# Antibody substitutions at a loop-rich surface of the cereblon CULT domain

The surface this antibody Fv covers is a patch of loops and short stretches of strand on the CULT domain of cereblon from Drosophila willistoni. It mixes cysteines and aromatic rings with polar and charged side chains. All structures and binding changes described here are predictions of a computational model, not experimental observations.

Target sequence: ESVFYCRYCNSSLAYCSDLFAMSKHGVQTQYCNSAGYIHETNTVYRVMTHAIGYSGEPTTEFSWFPGYQWHIILCKFCAQHVGWEFKAVQPNLTPKLFFGLAGSSVRIGK

Starting design: VH: QVQLVQSGAEVKKPGASVKVSCKAFGYTFTDYLIHWVRQAPGQGLEWVGWIHAENGDTRYAQKFQGRVTMTRDTSISTAYMELSRLRSDDTAVYYCARLEVLGREWSMSWGQGTMVTVSS VL: DIQMTQSPSSVSASVGDRVTIACQASQYISFLLNWYQQRPGKAPQLLIYKATSLASGVPSRFSGSGSGTDFTLTINSLQPEDFATYYCQQLYLGIWTFGGGTKLEIK

Numbering is sequential along each chain and follows no antibody scheme. Binder residues are marked heavy or light; unmarked residues belong to the target. The patch comprises Y8 to S12, H50, G53 to G56, and L74 to Q80. Each variant is made from and compared with the working design, meaning the best so far.

1. What does heavy Y32D do? The tyrosine, in CDR-H1, rests against target K76. Result: The substitution is predicted to be deleterious. Aspartate only grazes K76 and F77, and heavy R98 now lies near the like-charged K76. A short carboxylate probably cannot replace a ring that reaches the lysine.

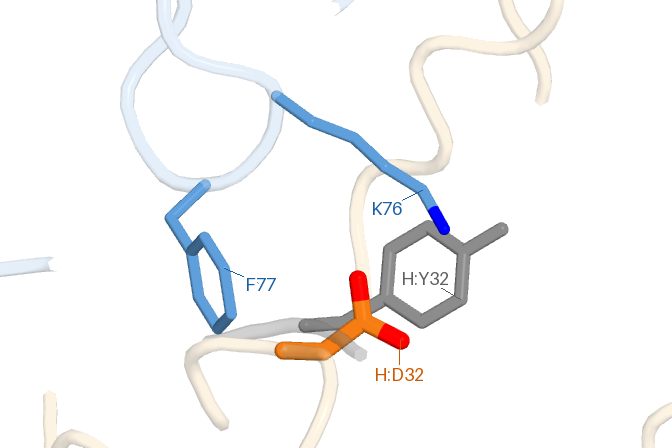
Heavy Y32D beside target K76 and F77, with the old side chain gray, the new one orange and target residues blue. In every panel, a dashed line is a polar contact in that particular model; the text goes by what most predictions agree on, which may be fewer bonds.

2. How does heavy T30F+D31Q fare? In CDR-H1, the threonine skims F77, while the aspartate lies against H50 and forms a salt bridge with K76. Result: Predicted affinity is lower. Phenylalanine adds bulk without adding contact. Glutamine keeps H50 but loses the salt bridge, and heavy Y32 also leaves K76. Reduced overall contact with that lysine may matter, though neither substitution is isolated.

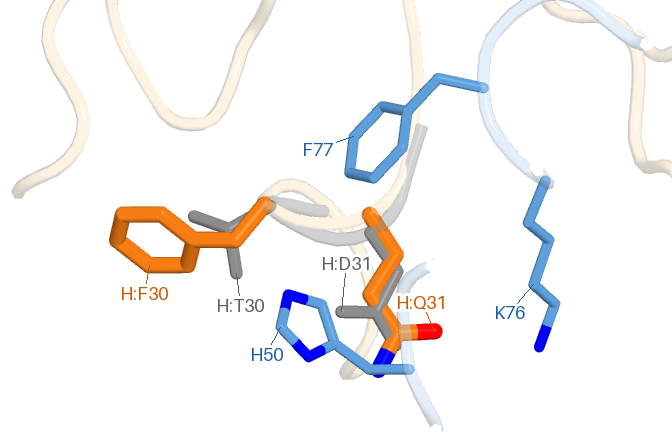
Heavy T30F+D31Q with target H50, K76 and F77.

3. What follows from heavy Y32L+L33Y+W50I + light L91E? Heavy Y32 contacts K76, heavy L33 covers F77 and C78, and heavy W50 meets C9. The light L91 backbone hydrogen-bonds to Q80. Result: The set is predicted to be strongly deleterious. The model finds no reliable placement for the antibody, so new contacts cannot be read. Reshaping several neighbouring hydrophobic side chains may spoil their fit.

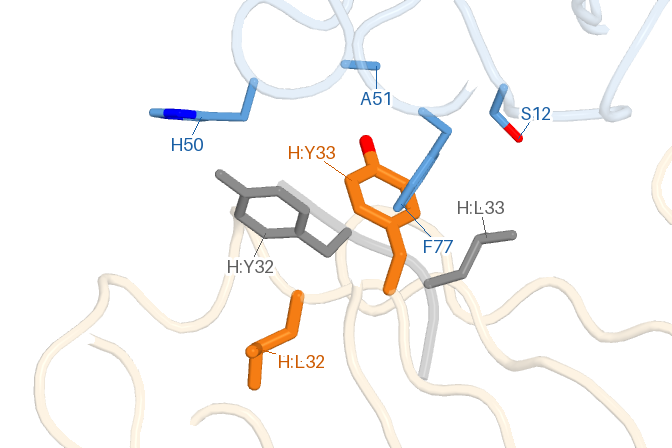
Heavy Y32L+L33Y, with the old binder overlaid on the new pose, and target S12, H50, A51 and F77.

4. What is the effect of heavy D31E+H52N+R104T + light G94A? Heavy D31 contacts H50 and K76, and heavy H52, in CDR-H2, touches C9 and F77 and hydrogen-bonds to S11. Heavy R104, in CDR-H3, pairs with E57, while light G94, in CDR-L3, hardly reaches Y8, C78 and Q80. Result: Predicted affinity is higher, and this becomes the working design. Glutamate keeps the aspartate's contacts. Asparagine bonds to the C9 backbone while staying against F77, threonine trades the salt bridge for packing on Y54, and alanine meets Y8 and C78. Heavy L33 also gains C9, and heavy E54 gains hydrogen bonds to S12. Compact side chains appear to fit closely here, but the credit belongs to the set.

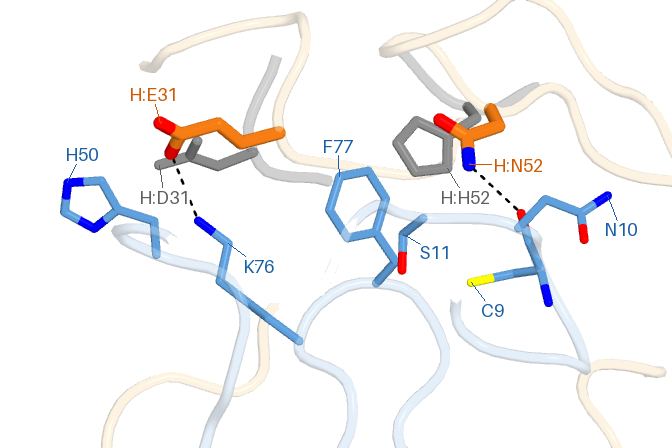
Heavy D31E+H52N with target C9, N10, S11, H50, K76 and F77.

5. What happens with heavy W50F+E54L+N55Q + light A94K? In CDR-H2, the tryptophan touches C9, the glutamate bonds to S12 and lies against F77, and the asparagine bonds to the N10 backbone. Light A94 meets Y8 and C78. Result: Predicted affinity is far lower, and the modelled pose is uncertain. A leucine side chain cannot hydrogen-bond, and lysine may be too long for the alanine's space, but the cause is unresolved.

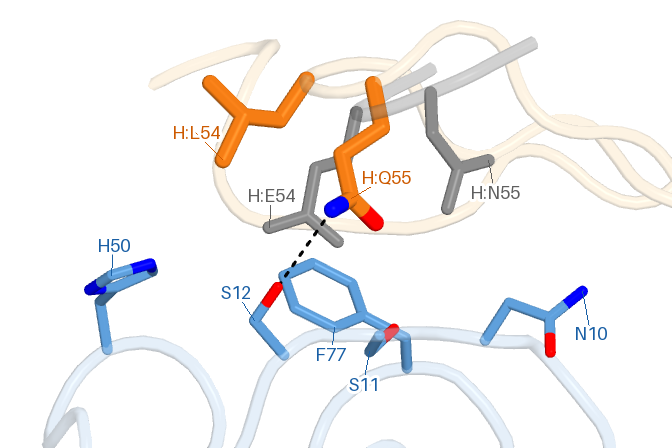
Heavy E54L+N55Q with target N10, S11, S12, H50 and F77.

6. How does heavy E31D+V101I compare? The glutamate touches H50 and pairs with K76; the valine, in CDR-H3, contacts A79. Result: The pair is predicted to be beneficial and is carried forward. Isoleucine reaches both K76 and A79, whereas aspartate loses the salt bridge and only brushes H50 and F77. Heavy W106 loses contact with L74. The extra carbon of isoleucine plausibly helps by covering the nonpolar part of K76.

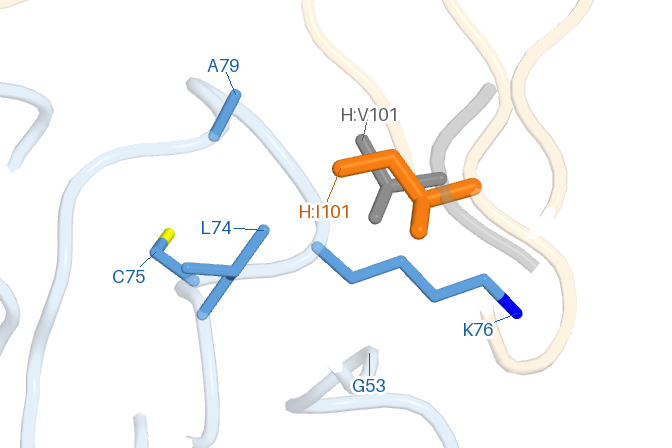
Heavy V101I with target G53, L74, C75, K76 and A79.

7. What comes of heavy N52H+T104E + light L91I+A94G? The asparagine engages the C9 backbone and F77, and the threonine rests on Y54. The leucine's backbone bonds to Q80, and the alanine touches Y8 and C78. Result: This variant is predicted to be deleterious. Histidine bonds to S11 instead of the C9 backbone, and heavy E54 loses its bonds to S12. The new glutamate sits near the like-charged E57, glycine gives up the alanine's packing, and isoleucine keeps the Q80 bond. Repulsion and a looser fit could both contribute.

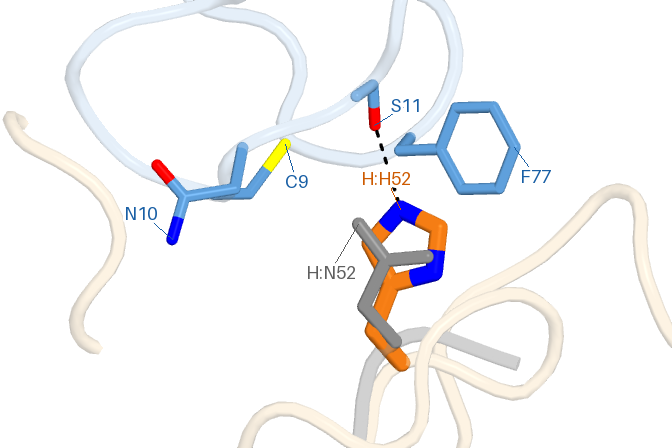
Heavy N52H with target C9, N10, S11 and F77.

8. What does heavy Y32H change? In the working design, the tyrosine makes only glancing contact with K76 and F77. Result: Predicted affinity is slightly higher, and the substitution is kept. Histidine hydrogen-bonds to K76. Heavy E100 gains a salt bridge to the same lysine, heavy D31 settles against H50, and heavy W106 regains L74. A smaller polar ring seems to suit this spot a little better.

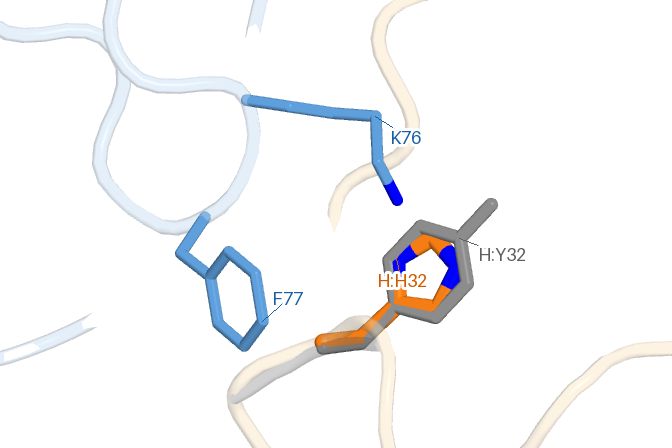
Heavy Y32H with target K76 and F77.

9. How does heavy G103H+T104G+W106Y + light A94G fare? In CDR-H3, the glycine shares a backbone hydrogen bond with Y54, the threonine lies against Y54, and the tryptophan covers L74 and A79. Light A94 meets Y8 and C78. Result: The combination is predicted to be strongly deleterious. Histidine finds no lasting contact, the other new residues only skim the target, and light K50 loses its hydrogen bond to S55. The likely cost is lost contact spread across both CDR3 loops.

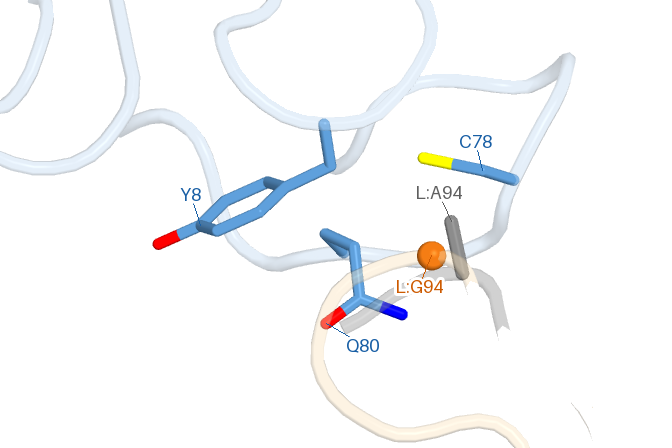
Light A94G with target Y8, C78 and Q80.

10. What is the effect of light Y92D? This CDR-L3 tyrosine has marginal contact with Q80. Result: Predicted affinity is lower. Aspartate is just as marginal. Elsewhere, heavy N52 gains a bond to S11, while heavy D31, heavy E100 and heavy W106 lose contacts with H50, K76 and L74, respectively. These indirect shifts do not clearly explain the drop.

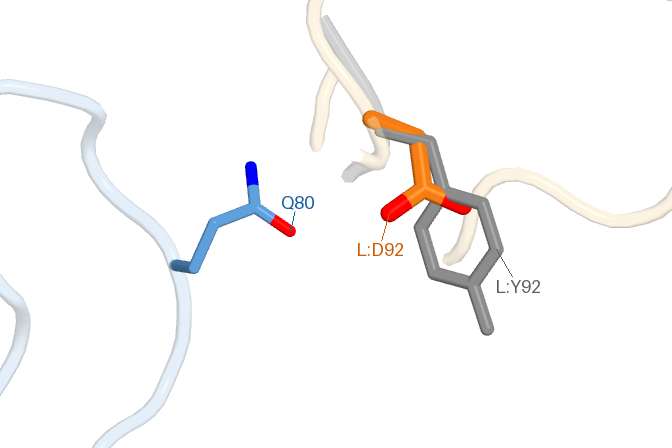
Light Y92D with target Q80.

11. What happens with heavy R59M? The arginine, in CDR-H2, hydrogen-bonds to the Y8 backbone. Result: The substitution is predicted to be neutral and is not kept. Methionine scarcely reaches Y8, so that bond appears dispensable. The K76 salt bridge passes from heavy E100 to heavy D31, and heavy W106 leaves L74, with no evident net cost.

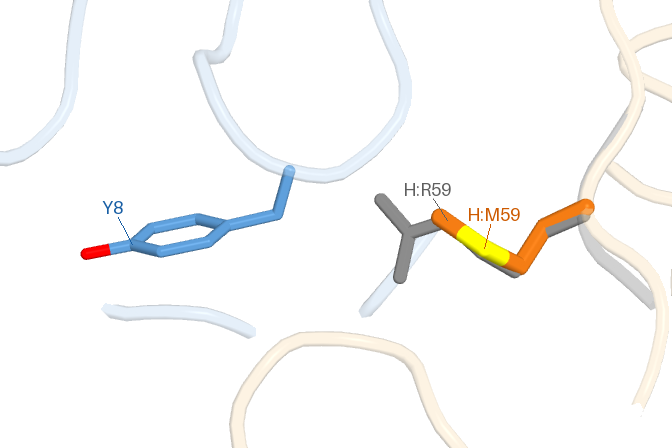
Heavy R59M with target Y8.

12. What follows from heavy D31E+H32Y+E54S + light Y92L? Heavy D31 touches H50 and bonds through its backbone to K76, which heavy H32 also engages. Heavy E54 contacts S12 and F77, and light Y92 grazes Q80. Result: The set is predicted to be deleterious. The new glutamate and tyrosine both engage K76, heavy E100 releases it, and leucine remains peripheral. Serine keeps F77 but loses the bonds to S12, a plausible cost of its shorter reach, though not an isolated one.

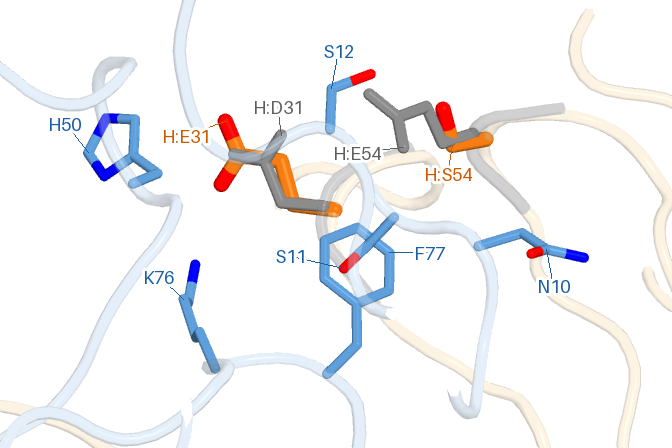
Heavy D31E+E54S with target N10, S11, S12, H50, K76 and F77.

13. What does heavy D31E do alone? The aspartate lies against H50, with its backbone bonded to K76. Result: Predicted affinity is about unchanged, and aspartate stays. Glutamate keeps H50, while the backbone bond and the heavy E100 salt bridge disappear. Either acid seems acceptable, which points to heavy V101I as the useful part of variant 6, although the background differs.

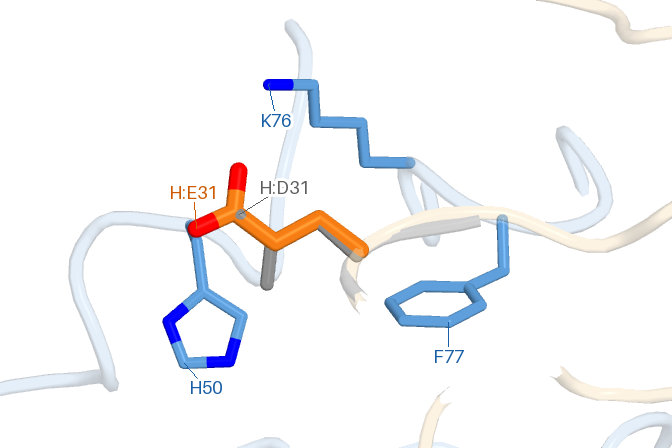
Heavy D31E with target H50, K76 and F77.

14. How does heavy L99V compare? This CDR-H3 leucine lightly brushes F77 and A79. Result: The change is predicted to be neutral and is not adopted. Valine has no persistent target contact, heavy T104 gains S55, and K76 again switches from heavy E100 to heavy D31. The leucine probably has little contact to lose.

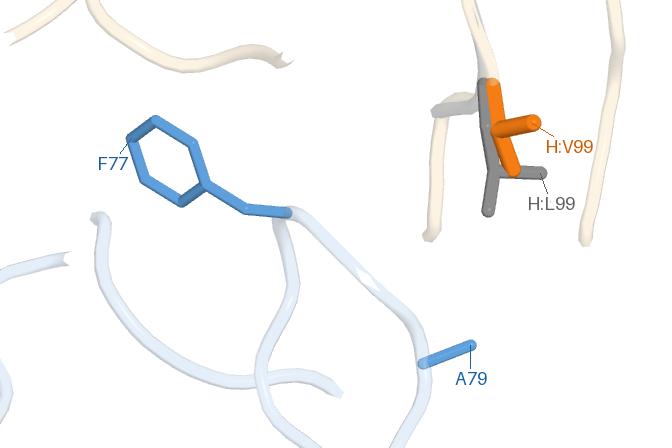
Heavy L99V with target F77 and A79.

15. What comes of heavy H32Y+N52R? The histidine bonds to K76; the asparagine bonds to the C9 backbone and touches F77. Result: Predicted affinity is much lower. Tyrosine lies against K76 without the hydrogen bond. Arginine contacts S11 and F77 but misses the C9 backbone, and heavy L33 loses C9 and C78. Since tyrosine and histidine differ only slightly in variant 8, the long arginine is the likelier cause, perhaps by crowding its neighbours.

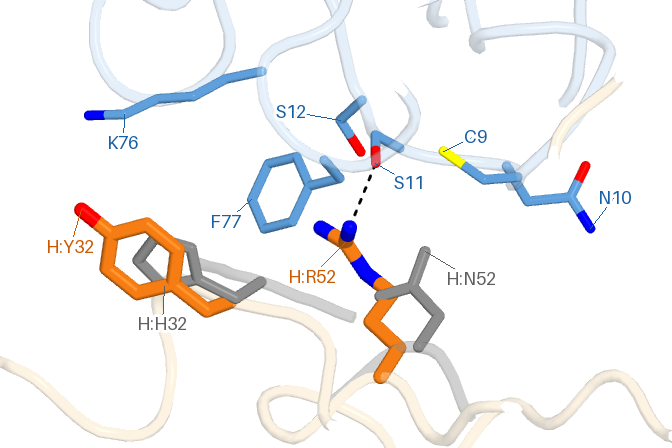
Heavy H32Y+N52R with target C9, N10, S11, S12, K76 and F77.

16. What is the effect of heavy L33W + light L93H? Heavy L33 sits against C9, F77 and C78. Light L93 rests on Y8 and bonds through its backbone to Q80. Result: The pair is predicted to be strongly deleterious, leaving no dependable pose. Tryptophan may overfill the space by the cysteines, and histidine may suit Y8 less well; their effects cannot be separated.

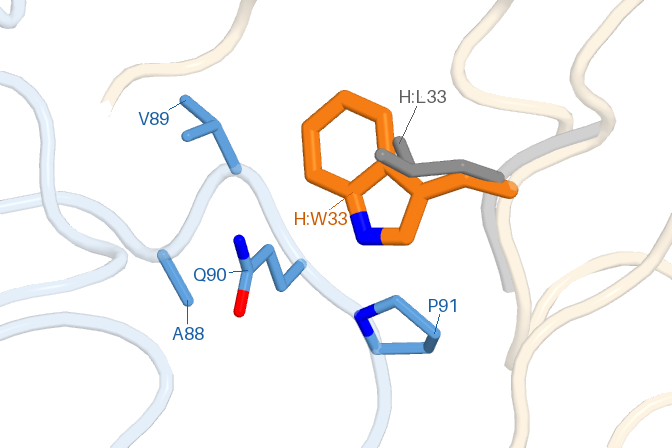
Heavy L33W, with the old binder overlaid on the new pose, and target A88, V89, Q90 and P91.

17. What does light L91N change? The leucine, in CDR-L3, hydrogen-bonds to Q80 through its backbone. Result: The substitution is predicted to be neutral, and leucine stays. Asparagine makes the same bond. The tolerance probably arises because this contact needs no side-chain atoms.

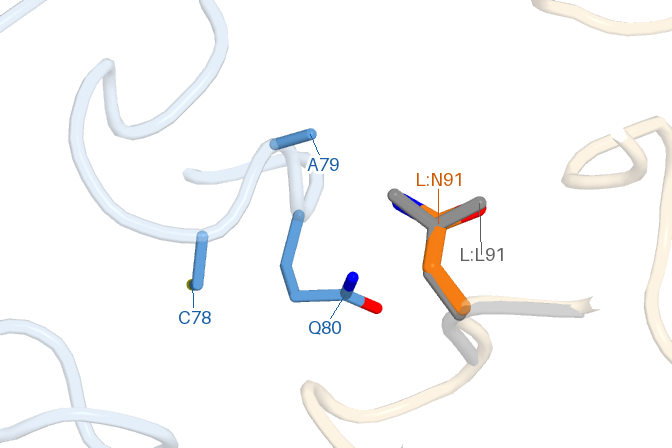
Light L91N with target C78, A79 and Q80.

18. How does heavy L33I+I101Y + light Y92T+A94W fare? Heavy L33 contacts C9, F77 and C78, and heavy I101 spans K76 and A79. Light Y92 skims Q80, and light A94 meets Y8 and C78. Result: Predicted affinity is far lower, and the antibody cannot be placed with confidence. Large rings at two closely packed positions may obstruct the fit, but no trustworthy contacts confirm this.

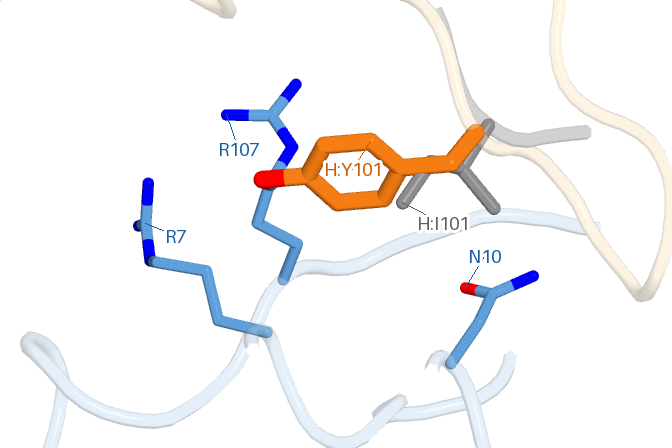
Heavy I101Y, with the old binder overlaid on the new pose, and target R7, N10 and R107.

19. What happens with heavy H32Y+I101V+E105K + light I95L? Heavy H32 bonds to K76, and heavy I101 covers K76 and A79. Neither heavy E105 nor light I95 consistently touches the target. Result: The variant is predicted to be deleterious. Tyrosine and valine both rest on K76, but valine misses A79, and the new lysine and leucine make no stable contact. Heavy G103 and heavy T104 lose their hold on Y54, suggesting that CDR-H3 sits less well.

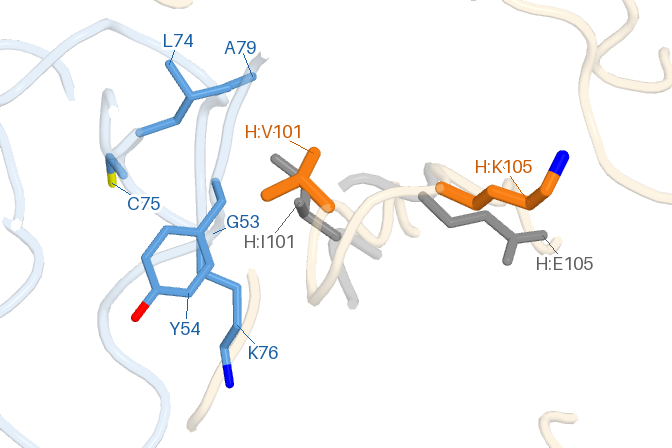
Heavy I101V+E105K with target G53, Y54, L74, C75, K76 and A79.

The best design overall is variant 8, which differs from the start by heavy Y32H+H52N+V101I+R104T + light G94A. Its predicted affinity is far higher than that of the starting design, and its interface is modelled with confidence.

Final design: VH: QVQLVQSGAEVKKPGASVKVSCKAFGYTFTDHLIHWVRQAPGQGLEWVGWINAENGDTRYAQKFQGRVTMTRDTSISTAYMELSRLRSDDTAVYYCARLEILGTEWSMSWGQGTMVTVSS VL: DIQMTQSPSSVSASVGDRVTIACQASQYISFLLNWYQQRPGKAPQLLIYKATSLASGVPSRFSGSGSGTDFTLTINSLQPEDFATYYCQQLYLAIWTFGGGTKLEIK

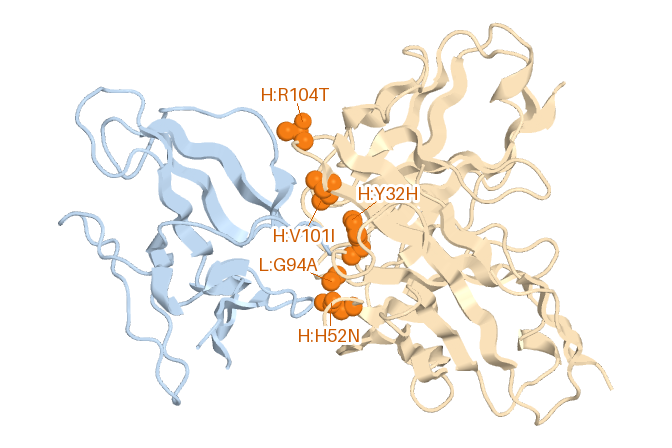
The final complex, with the target pale blue, the binder pale orange and side chains that differ from the start as orange spheres.

Around target Y8, C9, F77 and C78, the predictions favor close nonpolar packing from heavy L33, heavy W50, light L93 and the small light A94. Alongside it, they favor a compact amide, heavy N52, that bonds to the C9 backbone, and a polar side chain long enough to reach S12, as heavy E54 does. Near K76, the preferred residues are either acid at heavy 31, histidine by a small margin at heavy 32, and isoleucine at heavy 101. Heavy G103, heavy T104 and heavy W106 extend the interface over Y54, L74 and A79. Many of these preferences rest on grouped substitutions and remain inferences.

The predictions tolerate heavy R59M, heavy L99V and light L91N. They disfavor aspartate at heavy 32 or light 92, and combinations that add bulk at heavy 33, heavy 52 or light 94, put an aromatic ring at heavy 101, place an acid near target E57, or strip CDR-H3 of its contact with Y54.